Researcher: The target is the bromodomain of BAZ1A (UniProt Q9NRL2): GGVHELSAFEQLVVELVRHDDSWPFLKLVSKIQVPDYYDIIKKPIALNIIREKVNKCEYKLASEFIDDIELMFSNCFEYNPRNTSEAKAGTRLQAFFHIQAQKL

The starting antibody Fv, numbered sequentially along each chain, is: VH: QVQLVESGGGVVQPGRSLRLSCAASGFTFSSYAMHWVRQAPGKGLEWVAVISYEGKDKYSVDSVKGRFTISRDNSKNTLFLQMNSLRAEDTAVYYCARIPYYSRGTYFDPWGQGTTVTVSS VL: QSVLTQPPSVSAAPGQKVTISCSGSSSNIGNEYVSWYQQLPGTAPKLLIYENNKRPSGIPDRFSGSKSGTSTTLGITGLQTGDEADYYCATWDDSLSGYVFGGGTKLTVL

Predicted structure:
């Protein structure tokens, strides 16, 4: 943790948000829009929350940051069948993330 | 063939109650959240309410909160709308509808044929 | 006043093309999937377009959907008299925490 790591985490989150396939992950799923989501997904997370955690210096290790990003994808794959637009977007964004995370 | 059939509509006076039913067939009813959508005469479509697949979570548009209650009986594949304290502006055709998909890919398919509620004195 | 704005009516001759616009905001169309519904006189709505531009089985390819920014468009080519109907766009609105429909567009085939 330090100014260098915070800058790297912020840069990575910005790149994820800018990616065309970020749309399912920008904010938490609405319970009204998807009433059963939180019966299935017990540790919800989204890019806006991860970005806020970076801004507040809540990640002490890069592994903690990576774990939140991977949790975000794992939630997507747990809730959404493989053939859905959401799961396909998750697969592509996760592949992009893995490339970007090599810079950490 | 996925099918939804509404019933229970009628003509009632303001302040009275009605209970609408929607019989579902051709799909695993208990695996889907269900919705009510209404359409006033000569007007457009208005979303009214949603209920989660096990009935635990219920949400409705502000104009009907406290008056309408959505419910379901999964053992009978039936969706309900209990409408209390009816007002003239509740006059509409009421449709039940399914969203076959949840995670942000939302669309209503199928729709029932509708049941007509008329609130007049 | 509908959250989603559609023209009240459009018309065109048989065989022609028509487009129906639907304008919203970043709280709805800008960040959510759009669907389109056809309602023939005296009938329930029927799904025409989902996820902005996809057609369910049984909907011919002369019906199309597109989305750009906070607007979406339904296109209908090869107009037939059986296409006379009301057409509605729909999406989720995050700020209202609810589903919203456009006010509807009556298509007349002259």
């Amino acid at each position: 943790g330090g100014v260098h790591e915070l800058s790297a985490f912020e840069q990575l989150v910005v790149e994820l948000v800018r990616h065309d396939d970020s749309w399912p992950f920008l904010k938490l799923v609405s319970k009204i829009q998807v009433p059963d989501y939180y019966d299935i997904i017990k540790k919800p997370i989204a890019l806006n929350i991860i970005r806020e955690k970076v801004n507040k210096c809540e990640y002490k290790l890069a592994s903690e940051f990576i774990d939140d990003i991977e949790l975000m994808f794992s939630n997507c794959f747990e809730y959404n069948p493989r053939n859905t637009s959401e799961a396909k977007a998750g697969t592509r964004l996760q592949a992009f993330f893995h490339i970007q995370a090599q810079k950490l | 063939q996925v099918q939804l059939v509404e019933s229970g509509g009628g003509v009632v006076q303001p302040g009275r109650s009605l209970r609408l039913s929607c019989a579902a067939s051709g799909f695993t009813f208990s695996s889907y959240a269900m919705h009510w959508v209404r359409q006033a005469p000569g007007k457009g479509l208005e979303w009214v309410a949603v209920i989660s697949y096990e009935g635990k979570d219920k949400y409705s548009v502000d104009s009907v909160k406290g008056r309408f209650t959505i419910s379901r009986d999964n053992s009978k594949n039936t969706l309900f709308l209990q409408m209390n304290s009816l007002r003239a502006e509740d006059t509409a055709v009421y449709y039940c509808a399914r969203i076959p998909y949840y995670s942000r890919g939302t669309y209503f398919d199928p729709w029932g044929q509708g049941t007509t509620v008329t609130v007049s004195s | 006043q509908s959250v989603l704005t559609q023209p009240p009516s459009v018309s065109a001759a048989p065989g022609q093309k028509v487009t129906i616009s639907c304008s919203g905001s970043s709280s709805n169309i800008g960040n959510e999937y759009v669907s389109w519904y056809q309602q023939l006189p005296g009938t329930a709505p029927k799904l025409l377009i989902y996820e902005n531009n996809k057609r369910p089985s049984g909907i011919p390819d002369r019906f199309s959907g597109s989305k750009s920014g906070t607007s979406t468009t339904l296109g209908i080519t090869g107009l037939q008299t059986g296409d006379e109907a009301d057409y509605y766009c729909a999406t989720w609105d995050d700020s209202l925490s609810g589903y919203v429909f456009g006010g509807g567009t009556k298509l007349t085939v002259l």

Modeller: Every structure here, and every gain, loss or tie, is a computed estimate rather than a measurement.

Researcher: What happens with heavy K56S and light D94E?

Modeller: Both original residues form salt bridges, heavy K56 with target D39 and light D94 with target K27. The mutant comes out behind in the prediction, so the starting design remains the baseline. Light E94 keeps its bridge, while the short, uncharged heavy S56 only grazes target D39. The lost charge pair is a plausible cause, though the longer acid could also contribute.

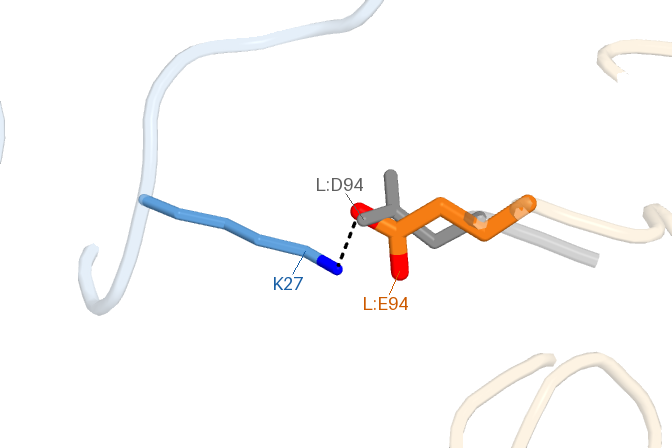
Light D94E beside target K27, with the old side chain gray, the new one orange and the target residue blue. The close-ups each come from a single predicted structure, whose polar contacts are dashed; a bond that most other predictions lack is treated as absent in the text.

Researcher: Suppose heavy K56S is paired with heavy E54K instead.

Modeller: Heavy E54 has no consistent target contact, and heavy K56 bridges to target D39. This pair comes out about level and is not kept. Both new residues just brush target D39. A positive charge near that acid may make up for the missing lysine, but the mutant also lacks light D94E, so the comparison is not clean.

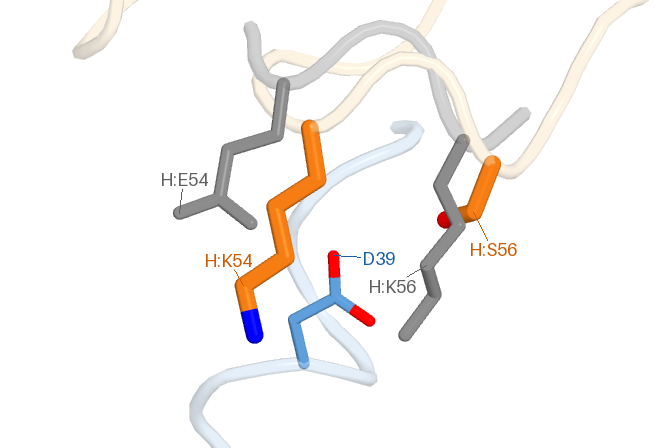
Heavy K56S and heavy E54K with target D39.

Researcher: How about heavy Y101S with light Y33F?

Modeller: Heavy Y101 makes only glancing contact with target T84, and light Y33 rests against target W23. The prediction puts this mutant ahead, and it becomes the baseline. Heavy S101 has no lasting contact, light F33 lies against target W23 and S85, and heavy Y53 loses its backbone hydrogen bond to target D36. Phenylalanine may fit better without the hydroxyl, or a smaller residue may ease the heavy CDR3 loop. Neither mutation can take the credit alone.

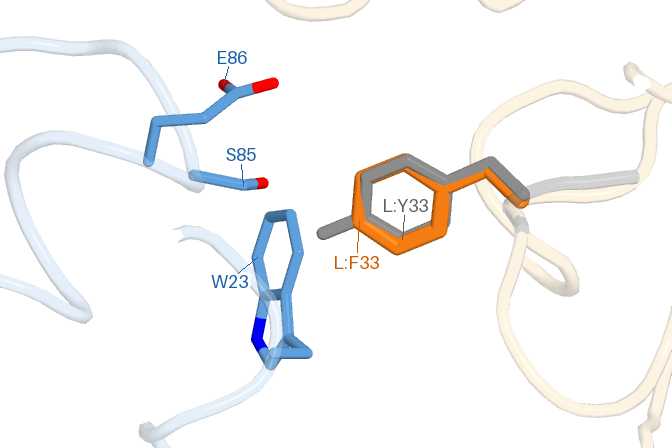
Light Y33F with target W23, S85 and E86.

Researcher: What does heavy I99K do on that baseline?

Modeller: Heavy I99, in CDR3, has no regular partner on the target. The result is roughly a tie, so isoleucine stays. The lysine hardly reaches target Q33. Light Y99 gains packing against that glutamine and heavy Y53 recovers its hydrogen bond, but heavy D57 loses its salt bridge to target K31 and heavy A33 leaves target P35. These shifts may cancel.

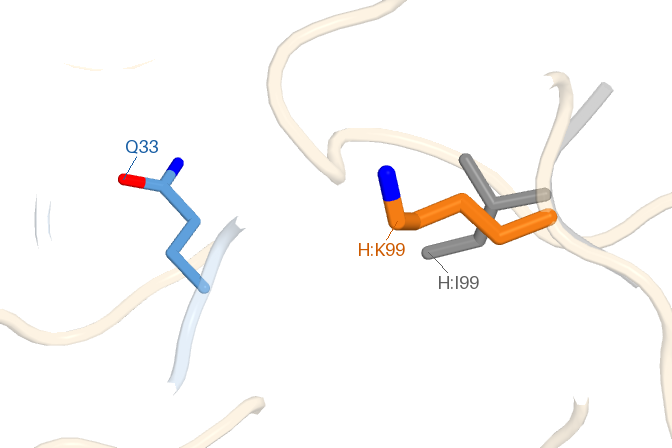
Heavy I99K with target Q33.

Researcher: And light E32H together with light G98A?

Modeller: Light E32 hydrogen-bonds to target Q33, while light G98 has no stable contact. The mutant lands neither ahead nor behind, and the baseline stands. The histidine only skims target Q33, and the alanine finds no partner. That hydrogen bond seems dispensable, although shifting heavy-chain contacts blur the picture.

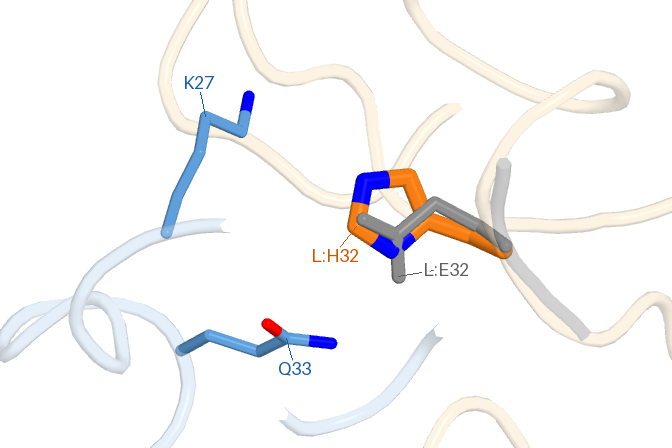
Light E32H with target K27 and Q33.

Researcher: What about light W92N?

Modeller: This CDR3 tryptophan lies against target I32 and Q33. The mutant falls far behind in the prediction and is dropped. Asparagine still meets target Q33 but no longer covers I32. Heavy W47 and V50 pick up that isoleucine, while heavy K56 and D57 lose their salt bridges. A small polar amide probably cannot replace a broad ring against a hydrophobic side chain, and the surrounding interface appears to shift with it.

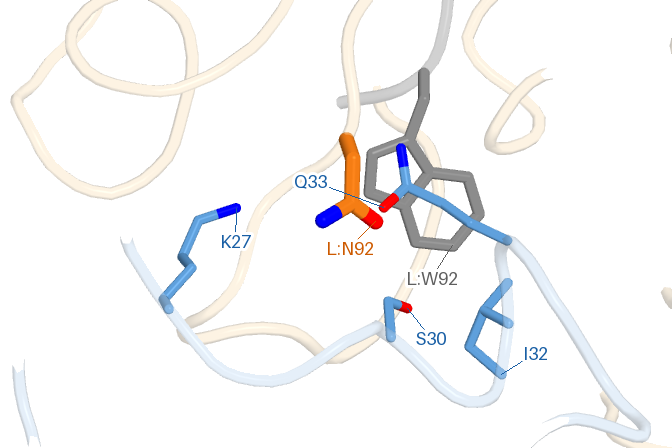
Light W92N with target K27, S30, I32 and Q33.

Researcher: How does a mutant with heavy K56R, heavy S101Y and light F33Y fare?

Modeller: In the baseline, heavy K56 pairs with target D39, heavy S101 has no steady partner, and light F33 contacts target W23 and S85. This combination comes out behind and is set aside. Arginine preserves the salt bridge, heavy Y101 brushes target I40, Y79 and P81, and light Y33 adds a hydrogen bond to target S85. Heavy R104 loses its backbone hydrogen bond to target E86. Restoring both tyrosines likely undoes the earlier gain, though the arginine's share is unknown.

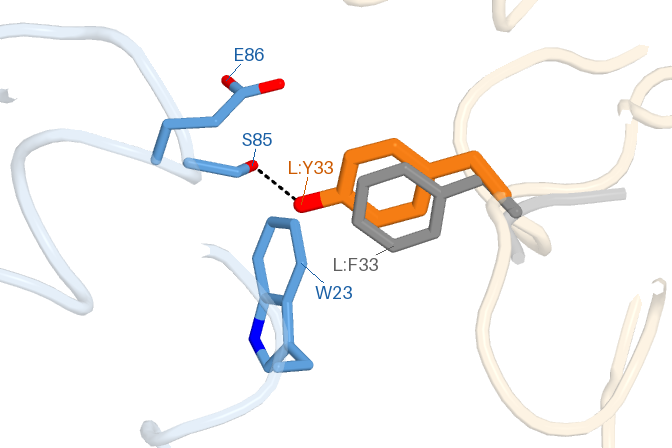
Light F33Y with target W23, S85 and E86.

Researcher: At the same positions, what of heavy K56S, heavy S101Y and light F33W?

Modeller: Again these replace the lysine bridging to target D39, the unengaged serine and the ring against target W23 and S85. The prediction places the mutant behind, so the baseline holds. Heavy S56 loses touch with the target. Heavy Y101 hydrogen-bonds to the backbone of target Y79 and leans on P81, while light W33 extends its packing to target E86. The lost bridge or the added bulk may outweigh those new contacts.

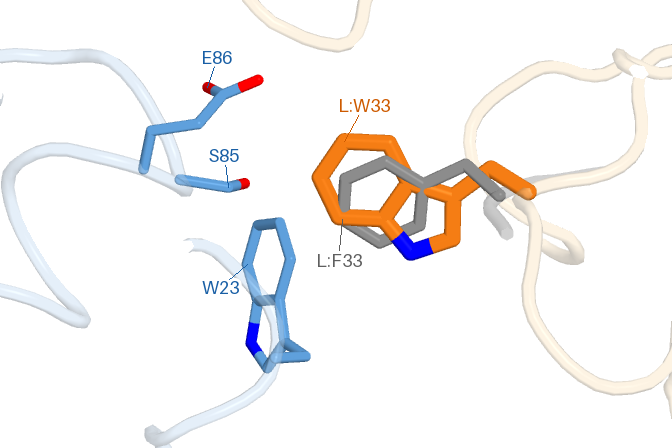
Light F33W with target W23, S85 and E86.

Researcher: What follows from heavy D57E and light S97D?

Modeller: Heavy D57 touches and salt-bridges target K31 but sits near the like charge of target D39. Light S97 grazes target I32. The mutant edges slightly ahead and becomes the baseline. Heavy E57 trades target K31 for packing against P35, still near D39. Light D97 hydrogen-bonds to target S30 and settles against I32, and heavy Y53 regains its bond to target D36. A closer fit along this target loop may explain the gain, from either mutation or both.

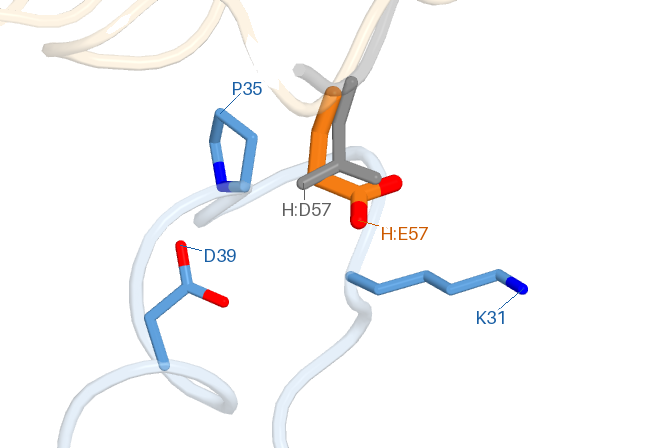
Heavy D57E with target K31, P35 and D39.

Researcher: What is the effect of heavy A33L?

Modeller: That CDR1 alanine sits against target P35. Leucine comes out far behind, so alanine is retained. The larger side chain still meets the proline, but hydrogen bonds disappear between heavy Y53 and target D36, light K54 and target S85, and light Y99 and the backbone of target Q33. There is probably too little room beside the proline, so the extra bulk displaces both chains.

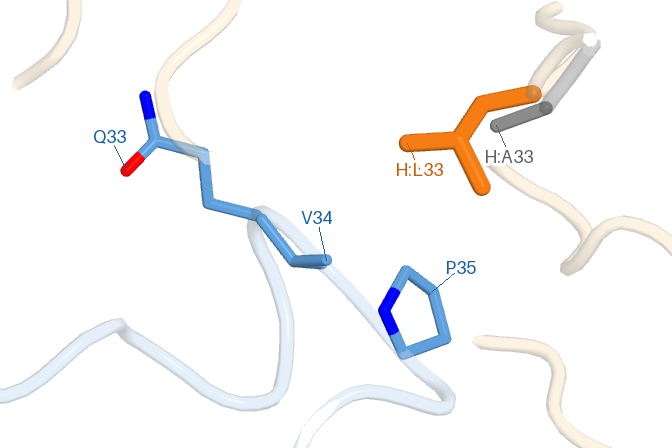
Heavy A33L with target Q33, V34 and P35, the old binder overlaid on the new pose.

Researcher: And light E32N?

Modeller: In the current baseline, light E32 forms a salt bridge with target K27. The prediction is essentially unchanged, and glutamate stays. Asparagine makes no persistent contact. Heavy S103 gains a hydrogen bond to target E86 and heavy R104 meets target W23, while light Y99 loses its bond to target Q33. As with histidine, this position appears tolerant.

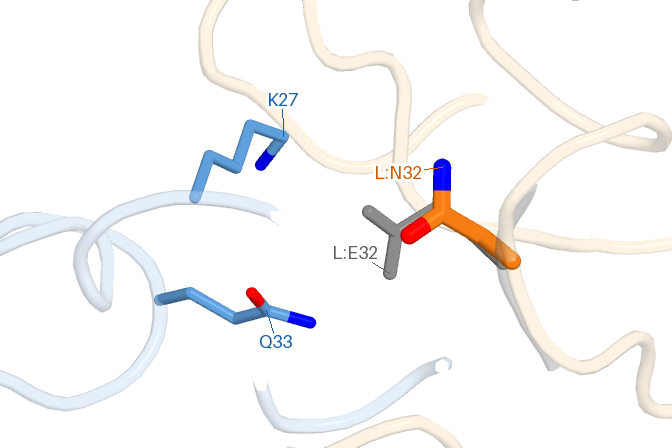
Light E32N with target K27 and Q33.

Researcher: What does heavy I99K give on the current baseline?

Modeller: The isoleucine still has no consistent target contact. This time lysine comes out slightly ahead and is carried forward. It hydrogen-bonds to the backbone of target Q33, and heavy Y59 gains contact with target P35. A lysine amine suits a backbone carbonyl, and the intervening heavy D57E and light S97D may allow a pose in which it can reach one.

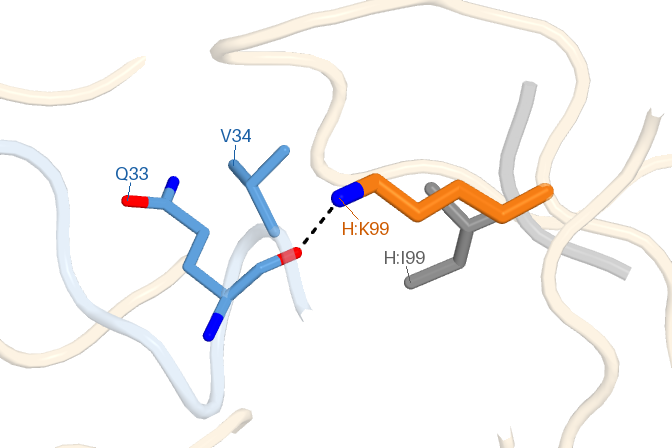
Heavy I99K with target Q33 and V34.

Researcher: How do heavy E54S, heavy G105A and light G98A do together?

Modeller: Heavy E54 lightly touches target D36, heavy G105 skims target Q33 and E86, and light G98 has no regular partner. The mutant draws about level and is not adopted. Heavy S54 grazes target D36 and D39, heavy A105 makes a backbone hydrogen bond to target Q33, and light A98 stays unengaged. Heavy CDR3 gains other contacts too, perhaps balanced by lost packing between heavy E57 and target P35 and between light D94 and target K27.

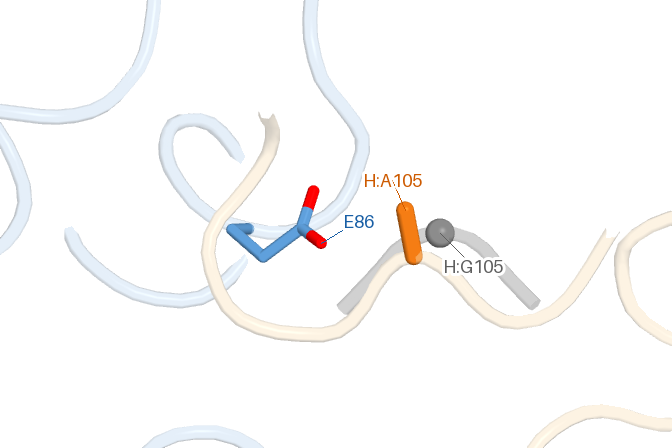
Heavy G105A with target E86.

Researcher: And heavy E54S by itself?

Modeller: The glutamate has only that faint contact with target D36. Serine comes out behind in the prediction and is discarded. It brushes target D36 and D39, which explains little. Elsewhere, heavy E57 and Y59 leave target P35, the former pairing with target K31, and light F33 loses target S85. The cost may therefore be indirect, and the alanines in the previous mutant may offset it.

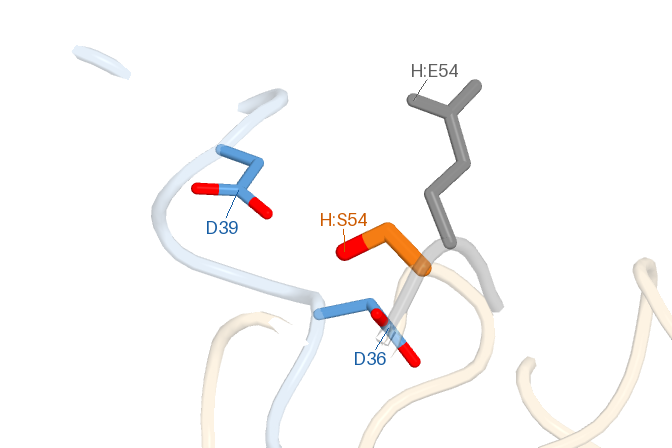
Heavy E54S with target D36 and D39.

Researcher: Which design is best overall?

Modeller: The one carrying heavy D57E, I99K and Y101S with light Y33F and S97D. It comes out far ahead of the start, with a confidently predicted interface: VH: QVQLVESGGGVVQPGRSLRLSCAASGFTFSSYAMHWVRQAPGKGLEWVAVISYEGKEKYSVDSVKGRFTISRDNSKNTLFLQMNSLRAEDTAVYYCARKPSYSRGTYFDPWGQGTTVTVSS VL: QSVLTQPPSVSAAPGQKVTISCSGSSSNIGNEFVSWYQQLPGTAPKLLIYENNKRPSGIPDRFSGSKSGTSTTLGITGLQTGDEADYYCATWDDSLDGYVFGGGTKLTVL

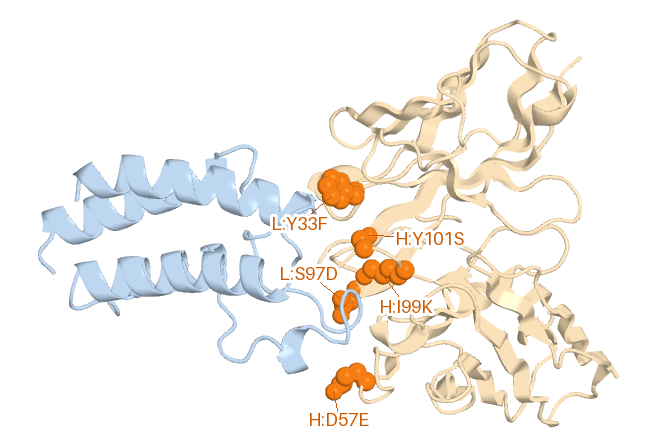
The whole final complex, with the target pale blue, the binder pale orange and side chains that differ from the start as orange spheres.

Researcher: What does this target want from a binder?

Modeller: The predictions favor a close fit around the target loop from S30 to D36. That means a small residue at heavy 33, joining heavy V50, S52, E57 and Y59 around target P35, and a large aromatic at light 92 against target I32. Heavy K99 and light Y99 donate hydrogen bonds to the backbone of target Q33, while acids at light 94 and 97 meet target K27 and S30.

Beyond that loop, light F33 and heavy R104 cover target W23, light E51 and K54 hydrogen-bond to target S85, and heavy Y102 and S103 lie against target Y79. Of these, only light 33 is varied, and phenylalanine there is favored in combination with serine at heavy 101.

The predictions argue most strongly against bulk at heavy 33 or a small polar residue at light 92. They also disfavor serine alone at heavy 54 and, less certainly, removing the positive charge at heavy 56 without a replacement nearby.